# Shaping a minibinder against a YchJ-like protein

Target sequence: MCFCGNTQTFEQCCKPFITGQTTPINSEQLMRSRFSAYCTQEGQYILDTYASQTRSDHTVEDILVFAKQVSFINLDVIDTDENTEYQYVEFKAYYIEGTQLSALHERSRFIKEGDQWLYLDGELYPTESKKVSRNDPCPCLSGKKFKKCHG

Starting binder, 68 residues: QGRKMTREEVKRKLEEYVEEALEQGEEEVTFQDMAEIVAENPGFEMPLYRYFRELFEERRRRRRRRRQ

This is the structural model for those sequences.
């Protein structure tokens, strides 16, 4: 199972995009590969997949600080819109920060530059967070207790 | 809907939040806090996350020195 929630393995699903063996053919594949890159701390891939107009706002160093403090554990793709000049993906990315389980709920906009789909910007929606107890099952659904997994 | 904020406008909102959080005795700031601050302008939460955390810690140390 890939980090992005697809049933294929990471090696078959998102890793070929991250390593540059293949290129995402649409915004959903791009978004899923970026989520997997956060999970695997592939900061350069994340930087390189920002749209050119916003890329200079980021550094690999800042991306890695974020990726080490915020553990993404599950991705739920809610909707896609591929019928416009821009493509959109609405998703919830669940993450753990300290002992809090939260969600990043975003409708992201993607633009194609040459043959590459790239993340441009998006819109955040309100979400709730909750505390995870040490002996609770880990929210990542590994079957481990939180204290032995993401706790 | 609304106008997208500039990077400098986001930084000012983060500074305001940090001062308020410190006044209320908060011990840390989180990515969730940042996401809520920038809700209409996603894309700044990640590039400014390090800035936000470091700003909080720097201002906390300054307040402690002033009180001593």
């Amino acid at each position: 199972m890939c980090f992005c929630g697809n049933t294929q393995t990471f090696e078959q699903c998102c890793k070929p995009f991250i390593t540059g063996q293949t290129t995402p053919i649409n915004s959903e594949q791009l978004m899923r590969s970026r989520f997997s890159a956060y999970c695997t701390q592939e900061g350069q891939y994340i930087l390189d997949t920002y749209a050119s107009q916003t890329r200079s706002d980021h550094t690999v160093e800042d991306i890695l600080v974020f990726a080490k403090q915020v553990s993404f554990i599950n991705l739920d793709v809610i909707d896609t819109d591929e019928n416009t000049e821009y493509q959109y993906v609405e998703f919830k990315a669940y993450y753990i920060e300290g002992t809090q389980l939260s969600a990043l709920h975003e409708r992201s906009r993607f633009i194609k530059e040459g043959d590459q789909w790239l993340y441009l910007d998006g819109e955040l929606y309100p979400t709730e967070s909750k505390k995870v107890s040490r002996n609770d099952p880990c929210p990542c659904l590994s079957g481990k207790k939180f204290k032995k997994c993401h706790g | 809907q609304g106008r997208k904020m500039t990077r400098e406008e986001v930084k000012r909102k983060l500074e305001e939040y940090v001062e308020e959080a410190l006044e209320q005795g908060e011990e840390e700031v989180t990515f969730q806090d940042m996401a809520e601050i920038v809700a209409e302008n996603p894309g700044f939460e990640m590039p400014l996350y390090r800035y936000f955390r470091e700003l909080f810690e720097e201002r906390r140390r300054r307040r402690r020195r002033r009180r001593q």

The target is a YchJ-like middle NTF2-like domain-containing protein from Gammaproteobacteria. Its site combines a helical stretch, carrying Asp57, Glu61, Asp62 and Phe66, with strands carrying Tyr95, Glu97, Leu104 and Leu124. All structures and binding outcomes here are computed, and none is measured.

Substitutions always refer to the binder. Each variant is compared with the parent sequence, the best design so far, and its substitutions carry forward only if it improves on that parent.

## Helix 3 and the aromatic patch

Problem: What does Y49T, in binder helix 3, do?

Solution: Predicted binding is reduced. Tyr49 lies against target Val65, Phe66 and Gln69 and hydrogen-bonds to Glu97. The variant cannot be placed reliably, perhaps because threonine is too short to do either job.

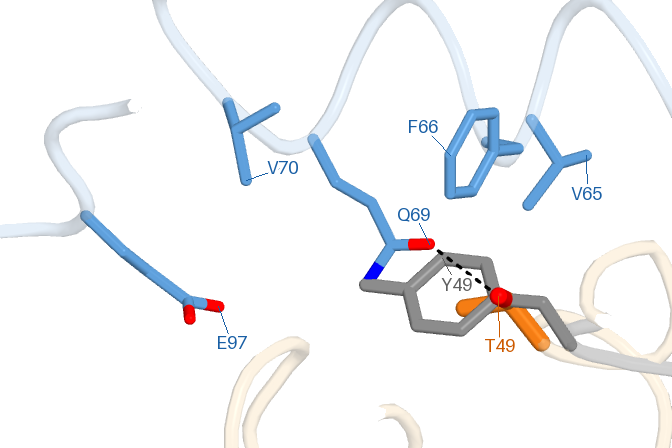
Y49T beside target Phe66 and Glu97, with the old side chain gray, the new one orange and target residues blue. The close-ups each come from a single predicted structure, whose polar contacts are dashed; the text follows the consensus of the predictions, so the two can differ.

Problem: How does M46A, one turn earlier, fare?

Solution: Predicted affinity is higher, and Ala46 joins the parent sequence. Methionine touches target Tyr38 and Phe66, whereas alanine meets Asp62, Ile63 and Phe66. Binder Asn41 gains a backbone hydrogen bond with target Gly122, though binder Pro42 loses some packing. The smaller side chain may let the helix settle more comfortably.

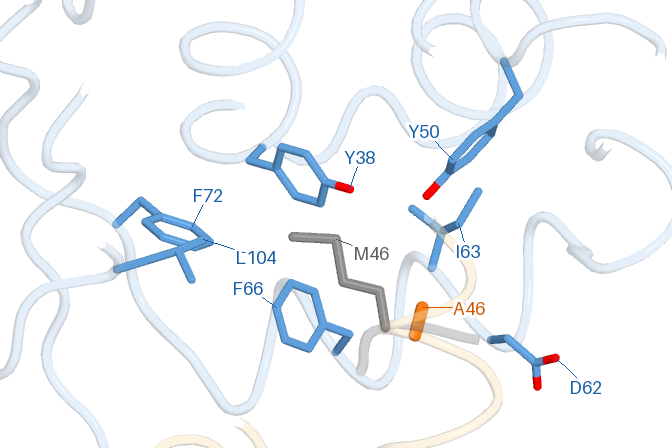
M46A among target Tyr38, Asp62, Ile63 and Phe66.

Problem: What follows from combining V29I in a loop, F31E in helix 2 and Y49F?

Solution: Predicted affinity is lower, with no dependable pose. Val29 only grazes the target, but Phe31 nestles among target Phe66, Val70, Tyr95 and Leu104, an unlikely home for a charge. Phe49 also lacks the hydroxyl for bonding to target Glu97. The effects cannot be separated.

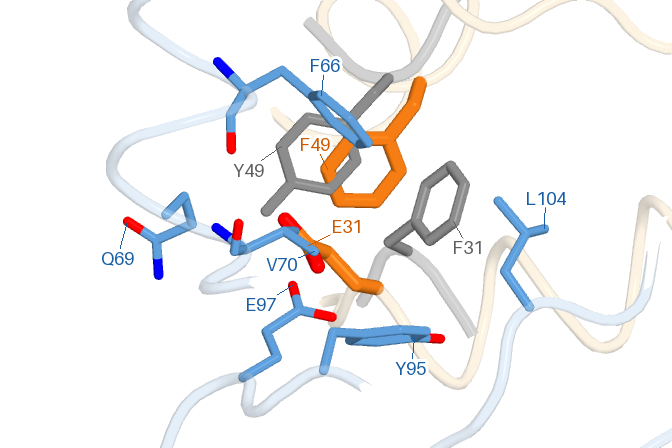
F31E and Y49F overlaid on the parent pose, near target Phe66, Tyr95 and Glu97.

## Helix 1, helix 2 and the strand edge

Problem: What is the effect of R7Y in helix 1?

Solution: Predicted binding is reduced, and the pose is uncertain. Arg7 rests against target Asp57 and forms a salt bridge with it, which neutral tyrosine cannot reproduce.

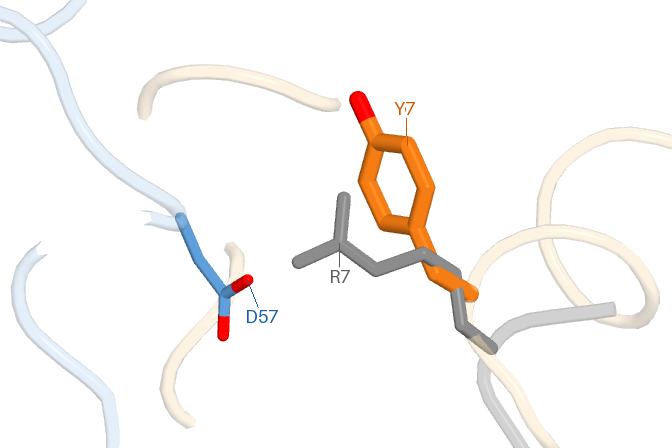
R7Y beside target Asp57.

Problem: How do R7M, F31L and Y49H perform together?

Solution: Predicted affinity is far lower, and no trustworthy pose emerges. Methionine removes the charge facing target Asp57, leucine replaces the ring beside target Tyr95, and histidine has less reach toward target Glu97. No single substitution can be blamed.

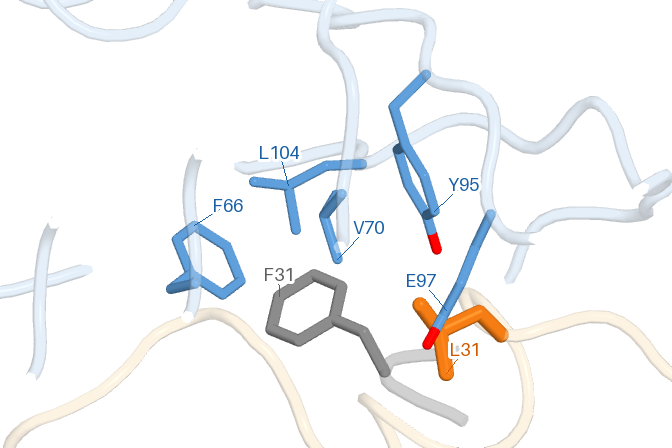
F31L overlaid on the parent pose, among target Phe66, Val70, Tyr95 and Leu104.

Problem: What happens with N41M, in the loop before helix 3?

Solution: Predicted binding is greatly reduced, with no reliable placement. Asn41 bonds to target Gly122 through its backbone, which methionine could also do, so this contact does not explain the result. Asparagine may help shape the loop.

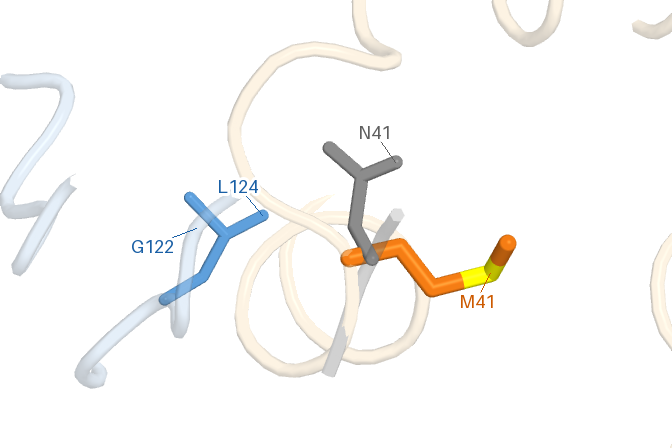
N41M overlaid on the parent pose, near target Gly122 and Leu124.

Problem: What comes of Q32H in helix 2, A39R in the following loop and P47A in helix 3?

Solution: Predicted binding is improved, and all three are kept. Gln32 hydrogen-bonds to target Tyr95 and Thr127, while histidine instead lies against Glu128 and Ser129. Binder Arg39 retains the backbone bond to target Leu124 and adds packing with Pro126. Binder Ala47 only brushes target His58, where proline rested. Elsewhere, binder Glu36 bonds to the backbone of target Thr127, and binder Phe44 meets target Asp57. Credit belongs to the group.

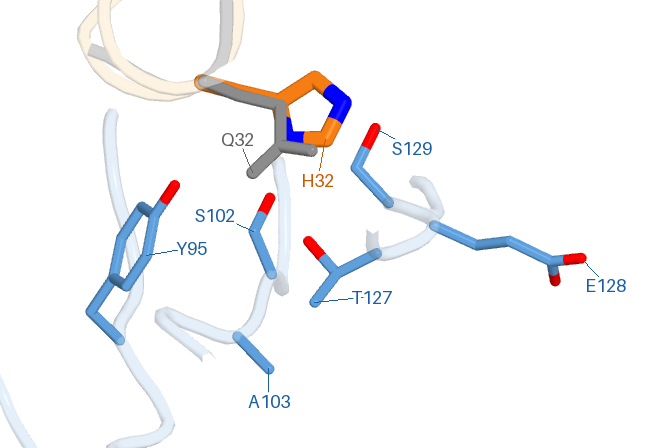
Q32H near target Tyr95, Thr127, Glu128 and Ser129.

## The hydrophobic centre and its acidic rim

Problem: What does F31L do alone?

Solution: Predicted affinity is much lower. Phe31 fills the patch around target Phe66 and Tyr95, but Leu31 holds no lasting contact. The binder shifts, losing hydrogen bonds to target Leu124 and Thr127. This parent sequence seems to depend on the larger ring.

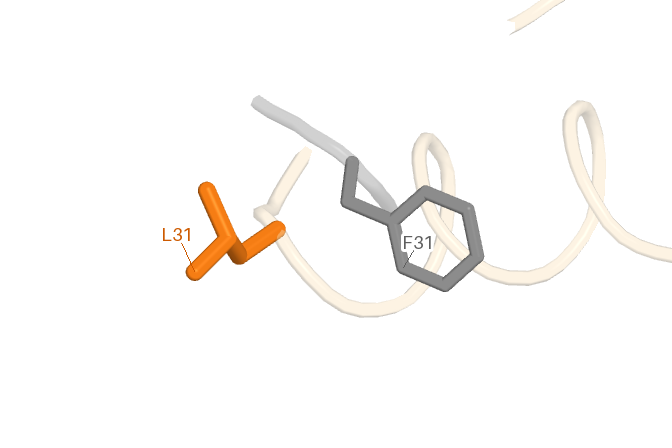
F31L, with the parent binder overlaid on the variant's pose.

Problem: How does R53K, further along helix 3, fare?

Solution: Predicted binding is sharply reduced, and the pose becomes unreliable. Arg53 only skims target Gln69 and Glu97, and lysine keeps the charge, so the contacts offer no clear explanation.

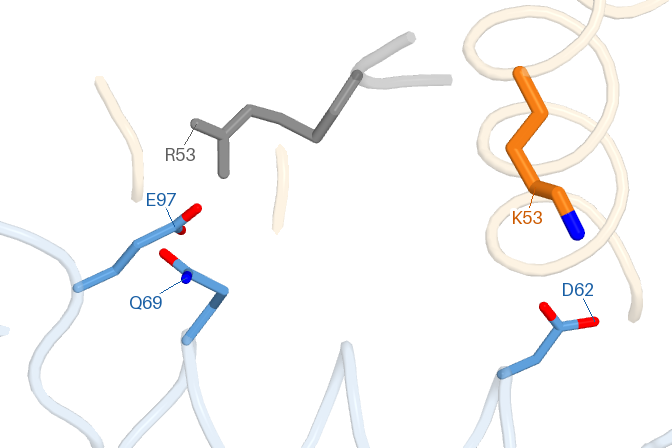
R53K overlaid on the parent pose, near target Asp62, Gln69 and Glu97.

Problem: What results from pairing E45I with R50K in helix 3?

Solution: The pair gives higher predicted affinity and enters the parent sequence. Glu45 has no consistent partner, whereas Ile45 meets target Phe66, plausibly extending the hydrophobic centre. Lys50 moves the salt bridge from target Asp62 to Glu61 and leans on Val65. Either substitution could drive the gain, which comes despite losses such as binder Ala46 parting from target Phe66.

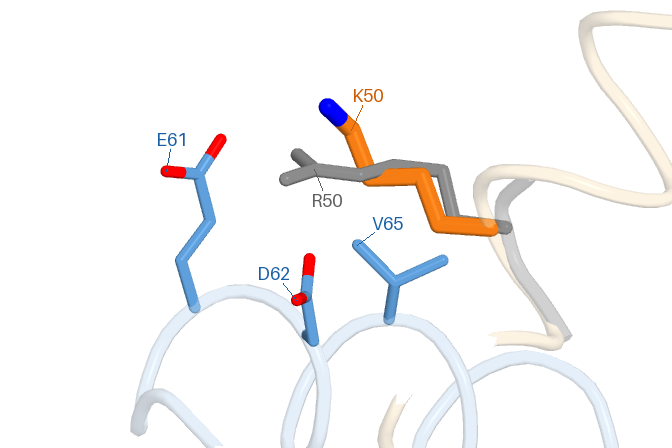
R50K beside target Glu61, Asp62 and Val65.

Problem: What does F31L do in this parent sequence?

Solution: Predicted binding is improved, and Leu31 is kept. Like phenylalanine, it touches target Phe66, Val70, Tyr95 and Leu104 and bonds through its backbone to Glu97. Binder Ala46 regains target Phe66, and the backbone bond of binder His32 moves from target Glu97 to Tyr95.

Only E45I and R50K distinguish this from the previous F31L variant. Perhaps Ile45 supplies enough neighbouring packing to make the ring dispensable.

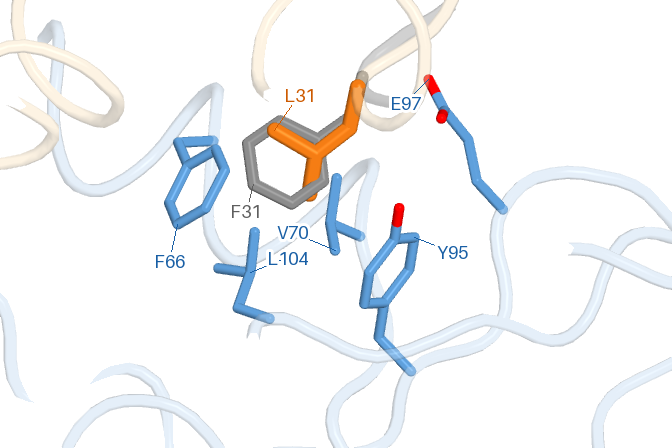
F31L among target Phe66, Val70, Tyr95 and Leu104.

## Along helix 3

Problem: How does the combination N41K, G43A, A46M and R53F perform?

Solution: Predicted affinity is lower. Binder positions 41 and 43 make only glancing contact before and after. Met46 keeps target Phe66 but loses Ile63, and Phe53 trades a salt bridge with target Glu97 for packing against Gln69. Both are plausible costs, though neither is isolated here.

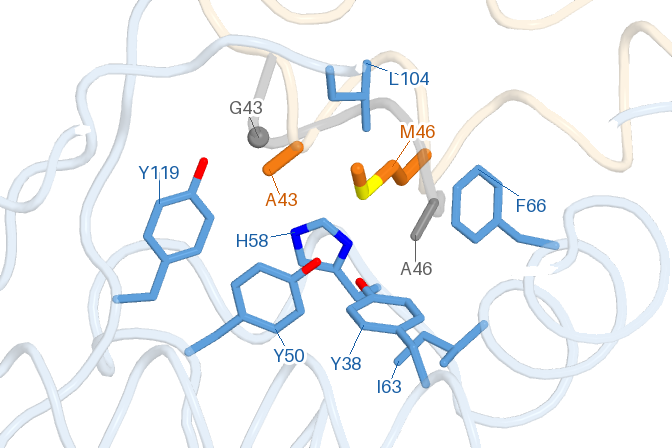
A46M and G43A near target His58, Ile63, Phe66 and Tyr119.

Problem: What is the effect of Y49G?

Solution: Predicted binding is greatly reduced, leaving no credible pose. Glycine removes the ring that covers target Phe66, Gln69 and Val70 and the hydroxyl suited to Glu97. It may also loosen the helix.

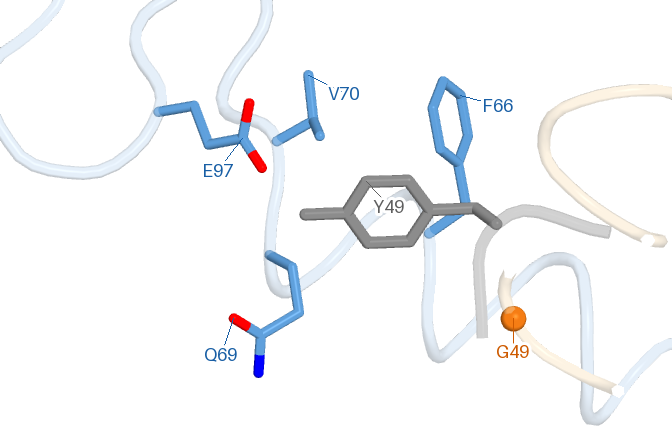
Y49G overlaid on the parent pose, near target Phe66, Gln69, Val70 and Glu97.

Problem: What happens when V18I and Q24A in helix 1 accompany F44Y and R53K?

Solution: Predicted affinity is higher, and all four carry forward. Binder positions 18 and 24 have no persistent target contact either way. Tyr44 keeps the packing against target Asp57 and adds a hydrogen bond to it, while binder Gly43 gains a backbone bond to target Tyr119. These bonds may help, but individual contributions are unknown.

Lys53 preserves the salt bridge to target Glu97. That bridge was absent when R53K was tried alone, suggesting that its surroundings matter.

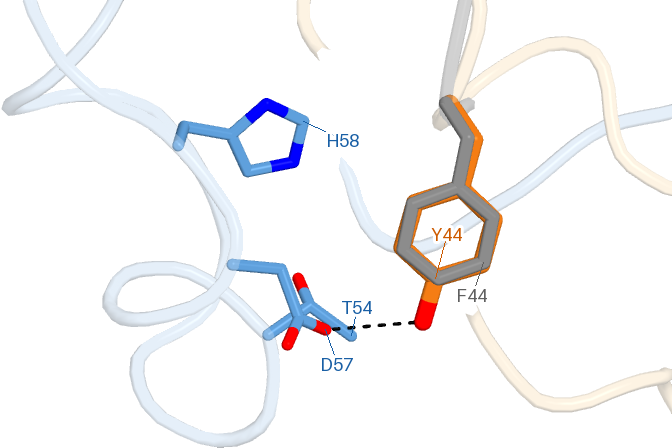
F44Y beside target Thr54, Asp57 and His58.

Problem: What do Q1H at the N-terminus, L31N and Y49A do together?

Solution: Predicted affinity is far lower, and the binder has no convincing placement. Gln1 has no stable contact to lose. The likelier causes are polar asparagine facing target Phe66 and Leu104, and the loss of a tyrosine that packs nearby and hydrogen-bonds to target Gln69 and Glu97.

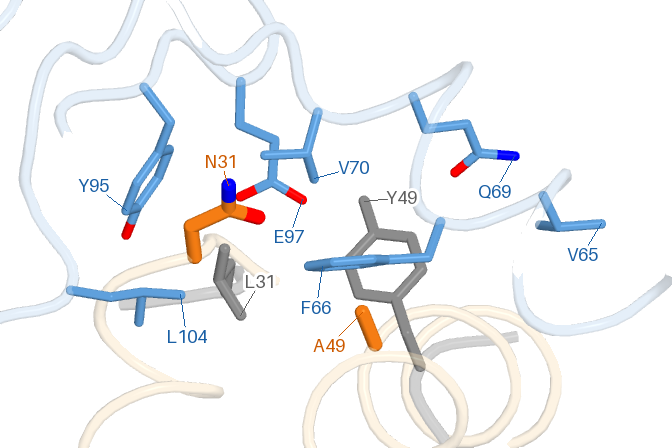
L31N and Y49A overlaid on the parent pose, near target Phe66, Gln69, Tyr95 and Glu97.

Problem: How does G43A fare alone?

Solution: Predicted binding is strongly reduced. Gly43 bonds through its backbone to target Tyr119, whereas Ala43 meets target Phe66 in a shifted pose. New contacts form with target Ser102, Thr127 and Lys131, but binder Lys4 and Arg7 lose their bonds to the target backbone. The methyl group may crowd this parent's fit, although the earlier combination containing G43A shows no such shift.

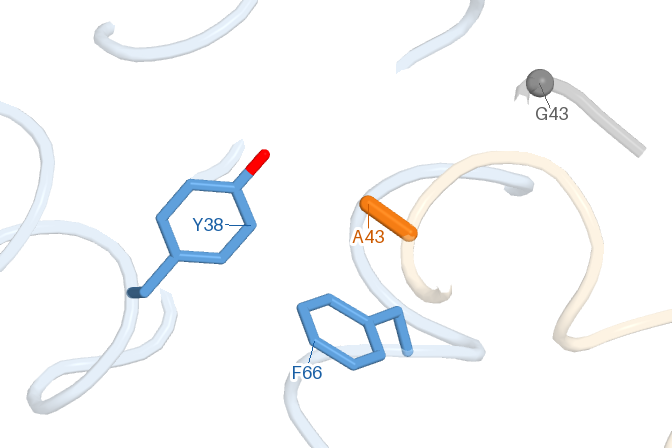
G43A near target Tyr38 and Phe66, with the parent binder overlaid on the variant's pose.

## The whole interface

The best design carries V18I, Q24A, F31L, Q32H, A39R, F44Y, E45I, M46A, P47A, R50K and R53K. Its predicted affinity is far higher than the starting binder's, and its interface is modelled with confidence.

Final sequence: QGRKMTREEVKRKLEEYIEEALEAGEEEVTLHDMAEIVRENPGYIAALYKYFKELFEERRRRRRRRRQ

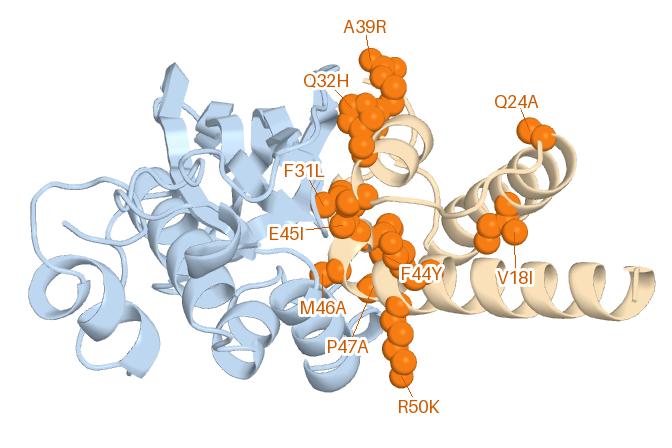
The final complex, with the target pale blue, the binder pale orange and side chains that differ from the start as orange spheres.

The predictions favor a hydrophobic centre around target Phe66, built from binder Leu31, Ile45, a small Ala46 and Tyr49. Tyrosine supplies both a ring and hydrogen bonding, and every variant replacing it fares worse. Leucine is preferred to phenylalanine at 31 only once Ile45 and Lys50 are present.

At the acidic rim, the favored design pairs binder Lys50 and Lys53 with target Glu61 and Glu97, and sets binder Arg7 and Tyr44 against target Asp57. Binder His32, Arg39 and Gly43 use their backbones to hold target Tyr95, Leu124 and Tyr119.

The predictions argue for keeping binder Arg7, Asn41 and Gly43, and for avoiding methionine at 46. They also disfavor polar or charged residues at 31, although that evidence comes only from combined substitutions.